Interviewer: What is the starting design, and how does it sit? It is a nanobody against bacterial large ribosomal subunit protein bL21, with both chains numbered sequentially.

The target sequence: MYAIIKTGGKQYRVAEGDVITIEKLEAAAEESVTFDEVLTVVNDGDVKVGAPLVDGAKVTGKVLEHGKAKKILVFKYKAKSNYRRRQGHRQPFTKVRIESIQA

The starting nanobody: QVQLQESGGGLVQPGGSLRLSCAASGSISSLLGTGWYRQPPGKQREWVATILDDGKIGYADSVKGRFAISRDNAKNTVYLQMNDLKPEDTAVYYCNAISGEPTSWGQGTQVTVSS

Backbone model:
């Protein structure tokens, strides 16, 4: 059994127990999260596709950690009278373990 | 971003057949799935059939056994073979990727099933 979910503008194929790396969420590590944008549910050859969302489908996960790709988070300000620019050139991410898929 | 273009619609008698084509501007195998949808006159768009990147296929109950979806990666095209057509199959048919985006629809291709 797997689902296709949309989060952070991207789509992910997920099954229970999968660990996925997605766009950063605000939830803290060890918190549960719910993915409400379920596009597809596949169960033993039964395929349900939403137009655009599958009614009644729900995917839950647990936040494992947050990070930035390849590096520890580094903040830097331009040395002019304007502090609007940050050196955040690495994409923040969240790792989530998929706990359940309810179809 | 992959663009999808529908073709192959037309007028057909009940019991007849048509084959619709969905041509992609990029690699169709890079999509998680490609599907066919239809909008009957005066009704909301509804799902018809989908082929996923792992080859799994789903059909709406109303078309199961009559329609067959397929994919040709070499031609970058998804097909919908429609057999035993009925008047209730009359609609504008659209192909689209699994995306959740309602505004990515093309113009579609008209299928009319009438005596």

Designer: All structures and binding effects here are computed, not measured. The nanobody lies mainly against the target's strands. In CDR1, L32 rests on target I4 and Q11. Framework W47 and CDR2 T50 meet target V49. Further along CDR2, L52 touches target T40, D53 forms a salt bridge with target R13, D54 hydrogen-bonds to target Y2, and K56 lies against target Y2 and V42. In CDR3, I98 contacts target I4 and L39, and E101 pairs with target K6.

Interviewer: Does D54Y/S99M cost us anything in binding?

Designer: Yes, predicted binding falls sharply. Binder D54 hydrogen-bonds to target Y2, while binder S99 only grazes the target. The variant has no reliable placement. A bulky tyrosine may spoil that bond, but the substitutions cannot be judged separately.

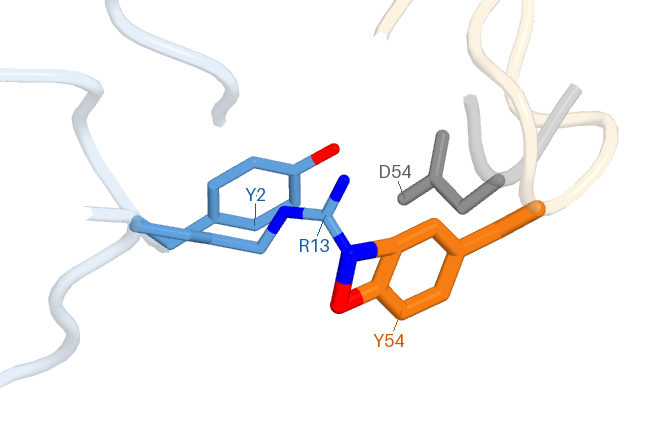
D54Y beside target Y2 and R13, with the old side chain gray, the new one orange and target residues blue. Only one of the repeated predictions is pictured each time, with dashes for its possible hydrogen bonds; the description keeps to bonds found in a majority of the models.

Interviewer: How would L52R change engagement with the target?

Designer: It greatly weakens predicted engagement. The leucine sits against target T40, and with arginine no convincing arrangement emerges. A long, charged side chain probably suits this largely nonpolar surface poorly.

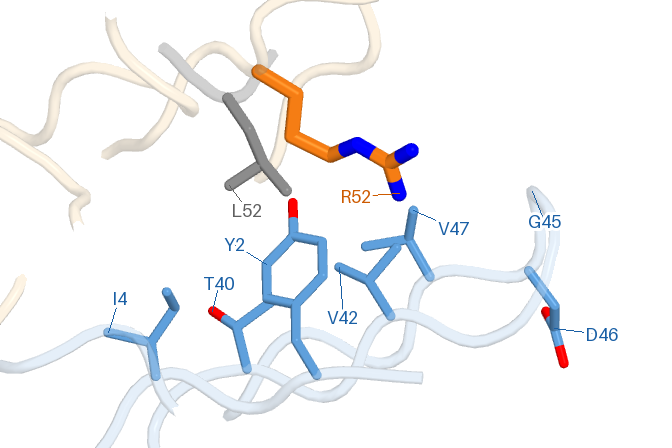
L52R with target Y2, I4, T40, V42 and V47.

Interviewer: Does L52V make this a better binder?

Designer: No, a worse one by prediction, though less severely than arginine. Valine stays nonpolar, yet the binder's placement is again uncertain. It may lack the reach that brings leucine to target T40.

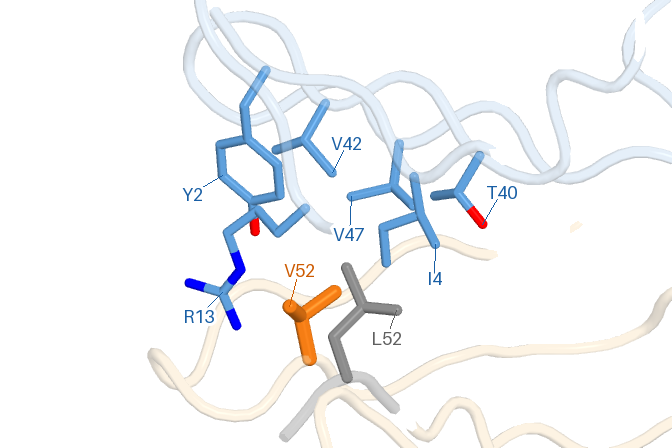
L52V with target Y2, T40, V42 and V47.

Interviewer: Which way does G33L/P102S shift affinity?

Designer: Upward; predicted affinity rises, and this becomes the working design. Neither original residue has a steady target contact. Now binder L33 rests on target I4, and binder S102 makes a backbone hydrogen bond with target Q11. Binder L52 also gains target Y2 and V42, and binder D54 settles against target Y2, while binder I98 leaves target L39. Both the nonpolar coverage and the new bond could help, but neither substitution is tested alone.

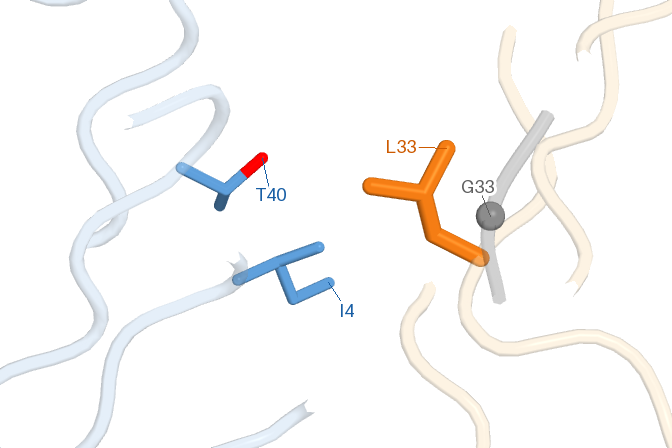
G33L beside target I4 and T40.

Interviewer: Would L32I strengthen the grip?

Designer: No, it weakens the modelled grip. Leucine spans target I4 and Q11, whereas isoleucine keeps only I4. The two are equal in size, so the position of the branch seems to matter.

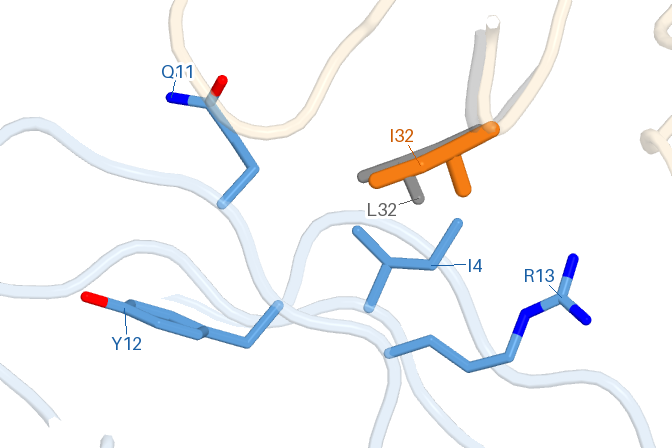
L32I with target I4, Q11, Y12 and R13.

Interviewer: Is there a binding cost to G58Y/S102T?

Designer: Yes, a large predicted one. Binder G58 just brushes target V47, and binder S102 has its backbone bond with target Q11. The variant finds no dependable fit. A ring in place of glycine may crowd CDR2, although the threonine could also contribute.

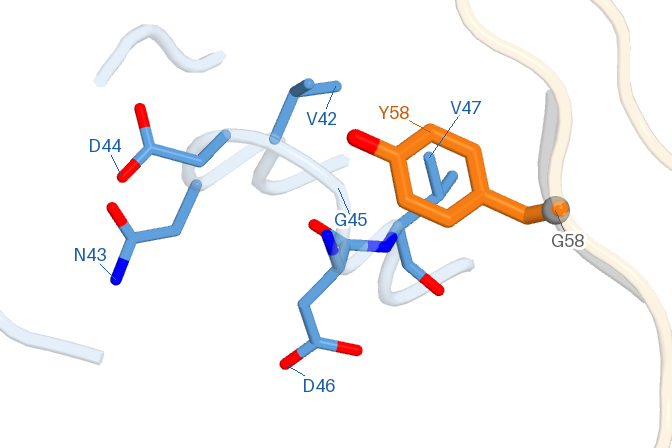
G58Y laid onto the earlier design's pose, with target V42 through V47.

Interviewer: What does I98V do to engagement?

Designer: It leaves predicted engagement about the same. Both side chains contact target Q11, so isoleucine's extra carbon appears to add little. The working design keeps I98.

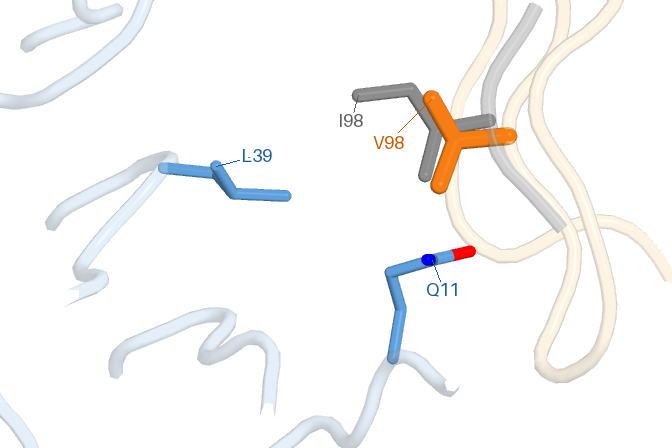
I98V beside target Q11 and L39.

Interviewer: Is the binder better with D54Y/S99H?

Designer: No, it is predicted to be far worse. In the working design, D54 lies against target Y2 and R13, hydrogen-bonding to the first and forming a salt bridge with the second. Binder S99 hardly reaches target Q11. The variant cannot be placed reliably. Tyrosine removes the charge and adds bulk, a plausible cause, but histidine may share the blame.

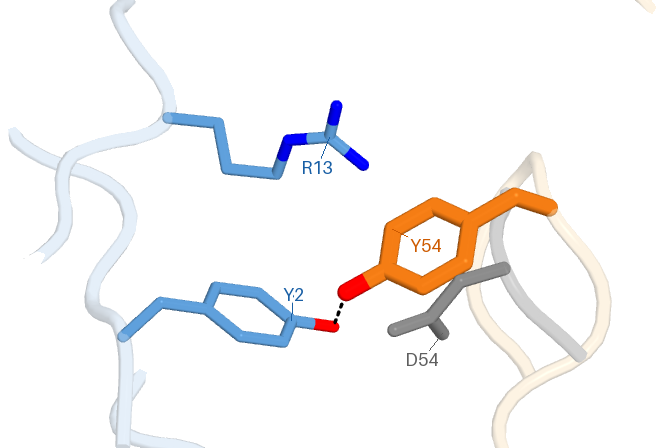
D54Y with target Y2 and R13.

Interviewer: Predict the direction in which D54A/I57L shifts affinity.

Designer: Downward; expected affinity drops steeply, with no clear bound arrangement. Alanine cannot reproduce aspartate's bonds to target Y2 and R13, while binder I57 only skims target V47. Since a small replacement also fares badly, losing aspartate may be the common problem, though each D54 variant carries a second substitution.

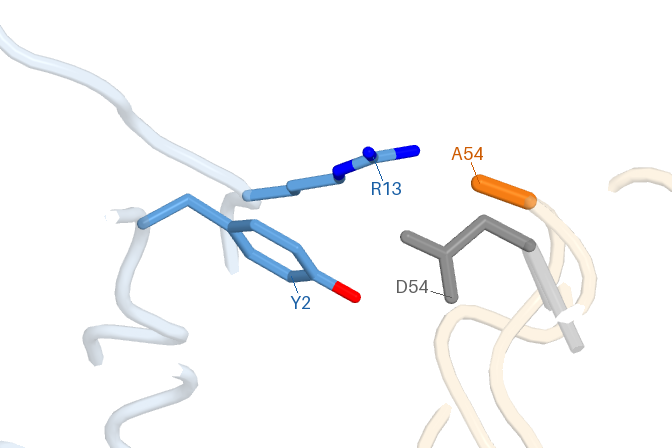
D54A with target Y2 and R13.

Interviewer: Would G58T tighten the hold on the target?

Designer: No, the predicted hold is much weaker. Glycine scarcely meets target V47, yet threonine alone leaves the binder without a trustworthy placement. The position may need glycine's small size or backbone freedom.

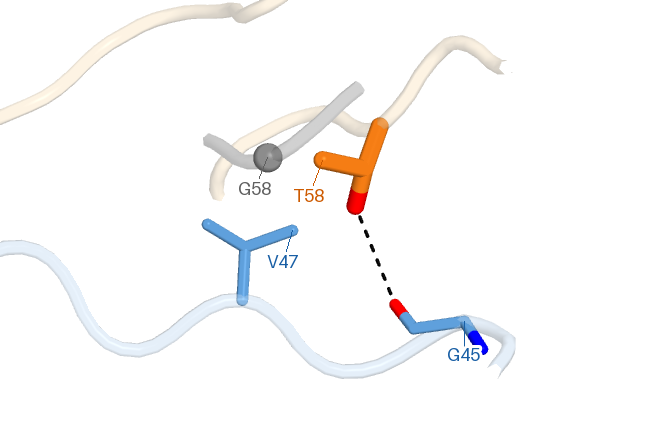
G58T beside target G45 and V47.

Interviewer: Do we lose any binding with G58L?

Designer: Yes, a great deal, by prediction. Leucine only grazes target V42, N43 and V47, and the binder shifts. Binder Y37 gains target V49, binder W47 gains target V47, and binder K56 forms a salt bridge with target D44. But binder L52, D54 and K56 lose their packing against target V47, Y2 and V42, respectively. The new contacts apparently do not repay that disturbance of CDR2.

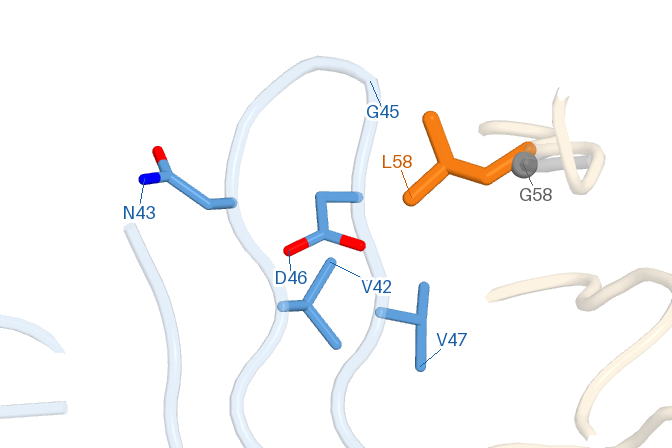
G58L with the old binder laid onto the new pose, near target V42, N43 and V47.

Interviewer: How would L33W alter engagement?

Designer: It weakens computed engagement. Tryptophan keeps leucine's contact with target I4, reaches target V49 and hydrogen-bonds to target T40. Binder Y37 also gains a hydrogen bond to the backbone of target G50, while binder K56 loses target D44. These contacts do not readily explain the decline.

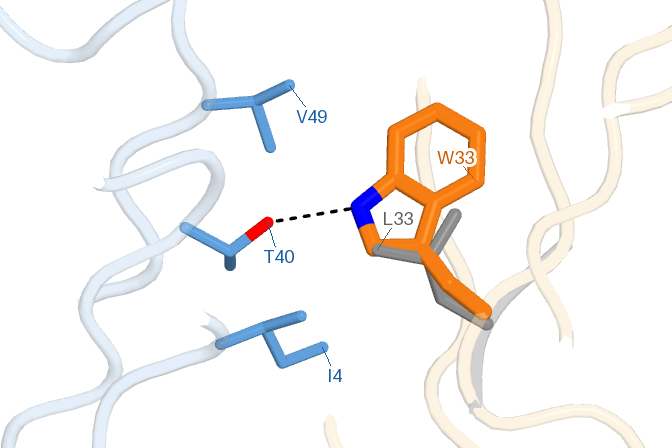
L33W with target I4, T40 and V49.

Interviewer: Does D53Q make a better binder?

Designer: Yes, it is predicted to, and it joins the working design. Aspartate forms a salt bridge with target R13, whereas glutamine hardly touches it, so the contacts do not account for the gain. Removing a negative charge beside binder D54 might help, but that is conjecture.

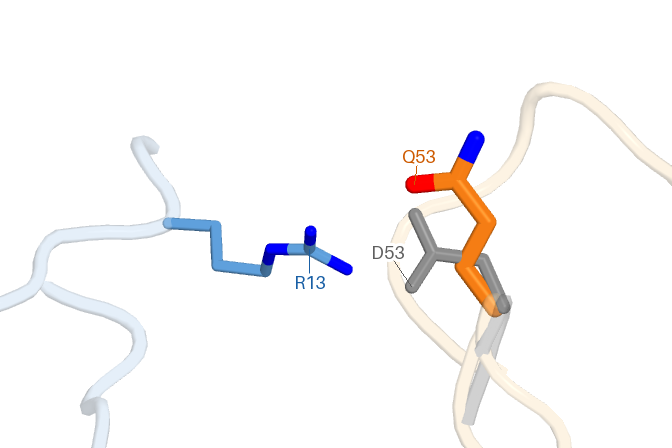
D53Q beside target R13.

Interviewer: Where does affinity go with L52N/S102T?

Designer: Far down, by prediction. Binder L52 now nestles against target Y2, V42 and V47, and binder S102 keeps its bond with target Q11. The variant has no credible fit. Polar asparagine probably suits that nonpolar patch badly, although the threonine's effect cannot be separated.

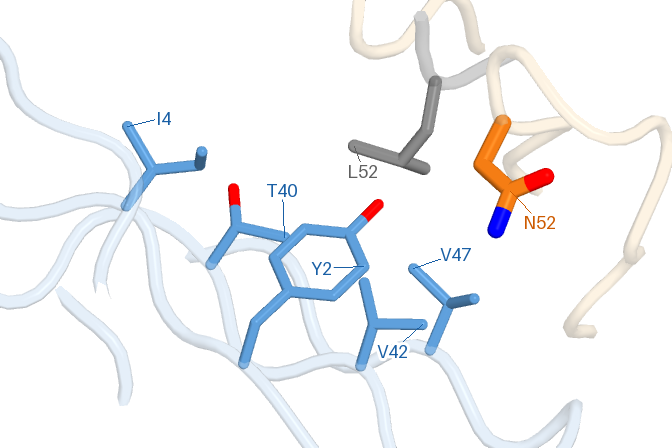
L52N with target Y2, I4, T40, V42 and V47.

Interviewer: Would L32R/E101W give a firmer grip?

Designer: No, the expected grip is far weaker. Binder L32 covers target I4 and Q11, and binder E101 lies against target K10. After both substitutions, the placement is unresolved. Charge beside target I4, bulk beside target K10, or both could be responsible.

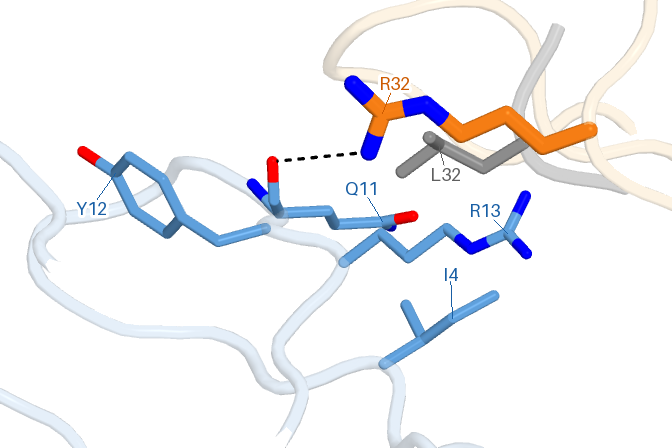
L32R with target I4, Q11, Y12 and R13.

Interviewer: Does T50Y cost any binding?

Designer: Yes, much of the predicted binding is lost. Threonine sits against target V49, as binder W47 does, and with tyrosine no reliable complex emerges. The ring is probably too large for that space.

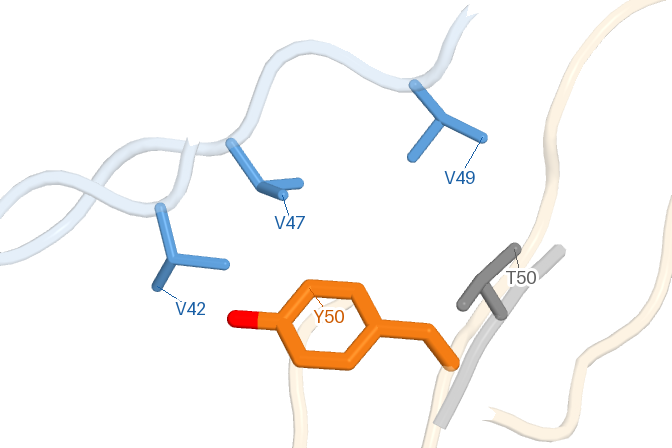
T50Y with target V42, V47 and V49.

Interviewer: Which design comes out best overall?

Designer: The one carrying G33L/D53Q/P102S. It is predicted to bind far better than the start, with moderate confidence in its interface.

Its sequence: QVQLQESGGGLVQPGGSLRLSCAASGSISSLLLTGWYRQPPGKQREWVATILQDGKIGYADSVKGRFAISRDNAKNTVYLQMNDLKPEDTAVYYCNAISGESTSWGQGTQVTVSS

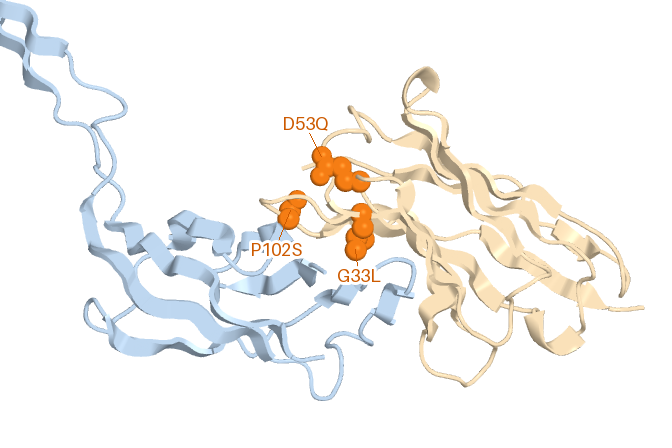
The whole final complex, with the target pale blue, the binder pale orange and the G33L/D53Q/P102S side chains as orange spheres.

Interviewer: What does this target want from a binder?

Designer: The predictions favor medium-sized nonpolar side chains against its strands: binder L32 and L33 on target I4, and binder L52 on target Y2, V42 and V47. Binder W47 and a compact T50 cover target V49, while binder K56 lies along target V42 and D44.

They also favor keeping binder D54 hydrogen-bonded to target Y2, with neutral glutamine next door at 53. In CDR3, G100 and S102 make backbone hydrogen bonds with target Q11, E101 rests on target K10, and either isoleucine or valine serves at 98.

On the binder, the predictions argue against replacing G58, shortening or charging L52, moving the branch of L32, or putting large aromatic rings at 33 or 50. They favor a side chain that fits its space over one that simply reaches more of the target.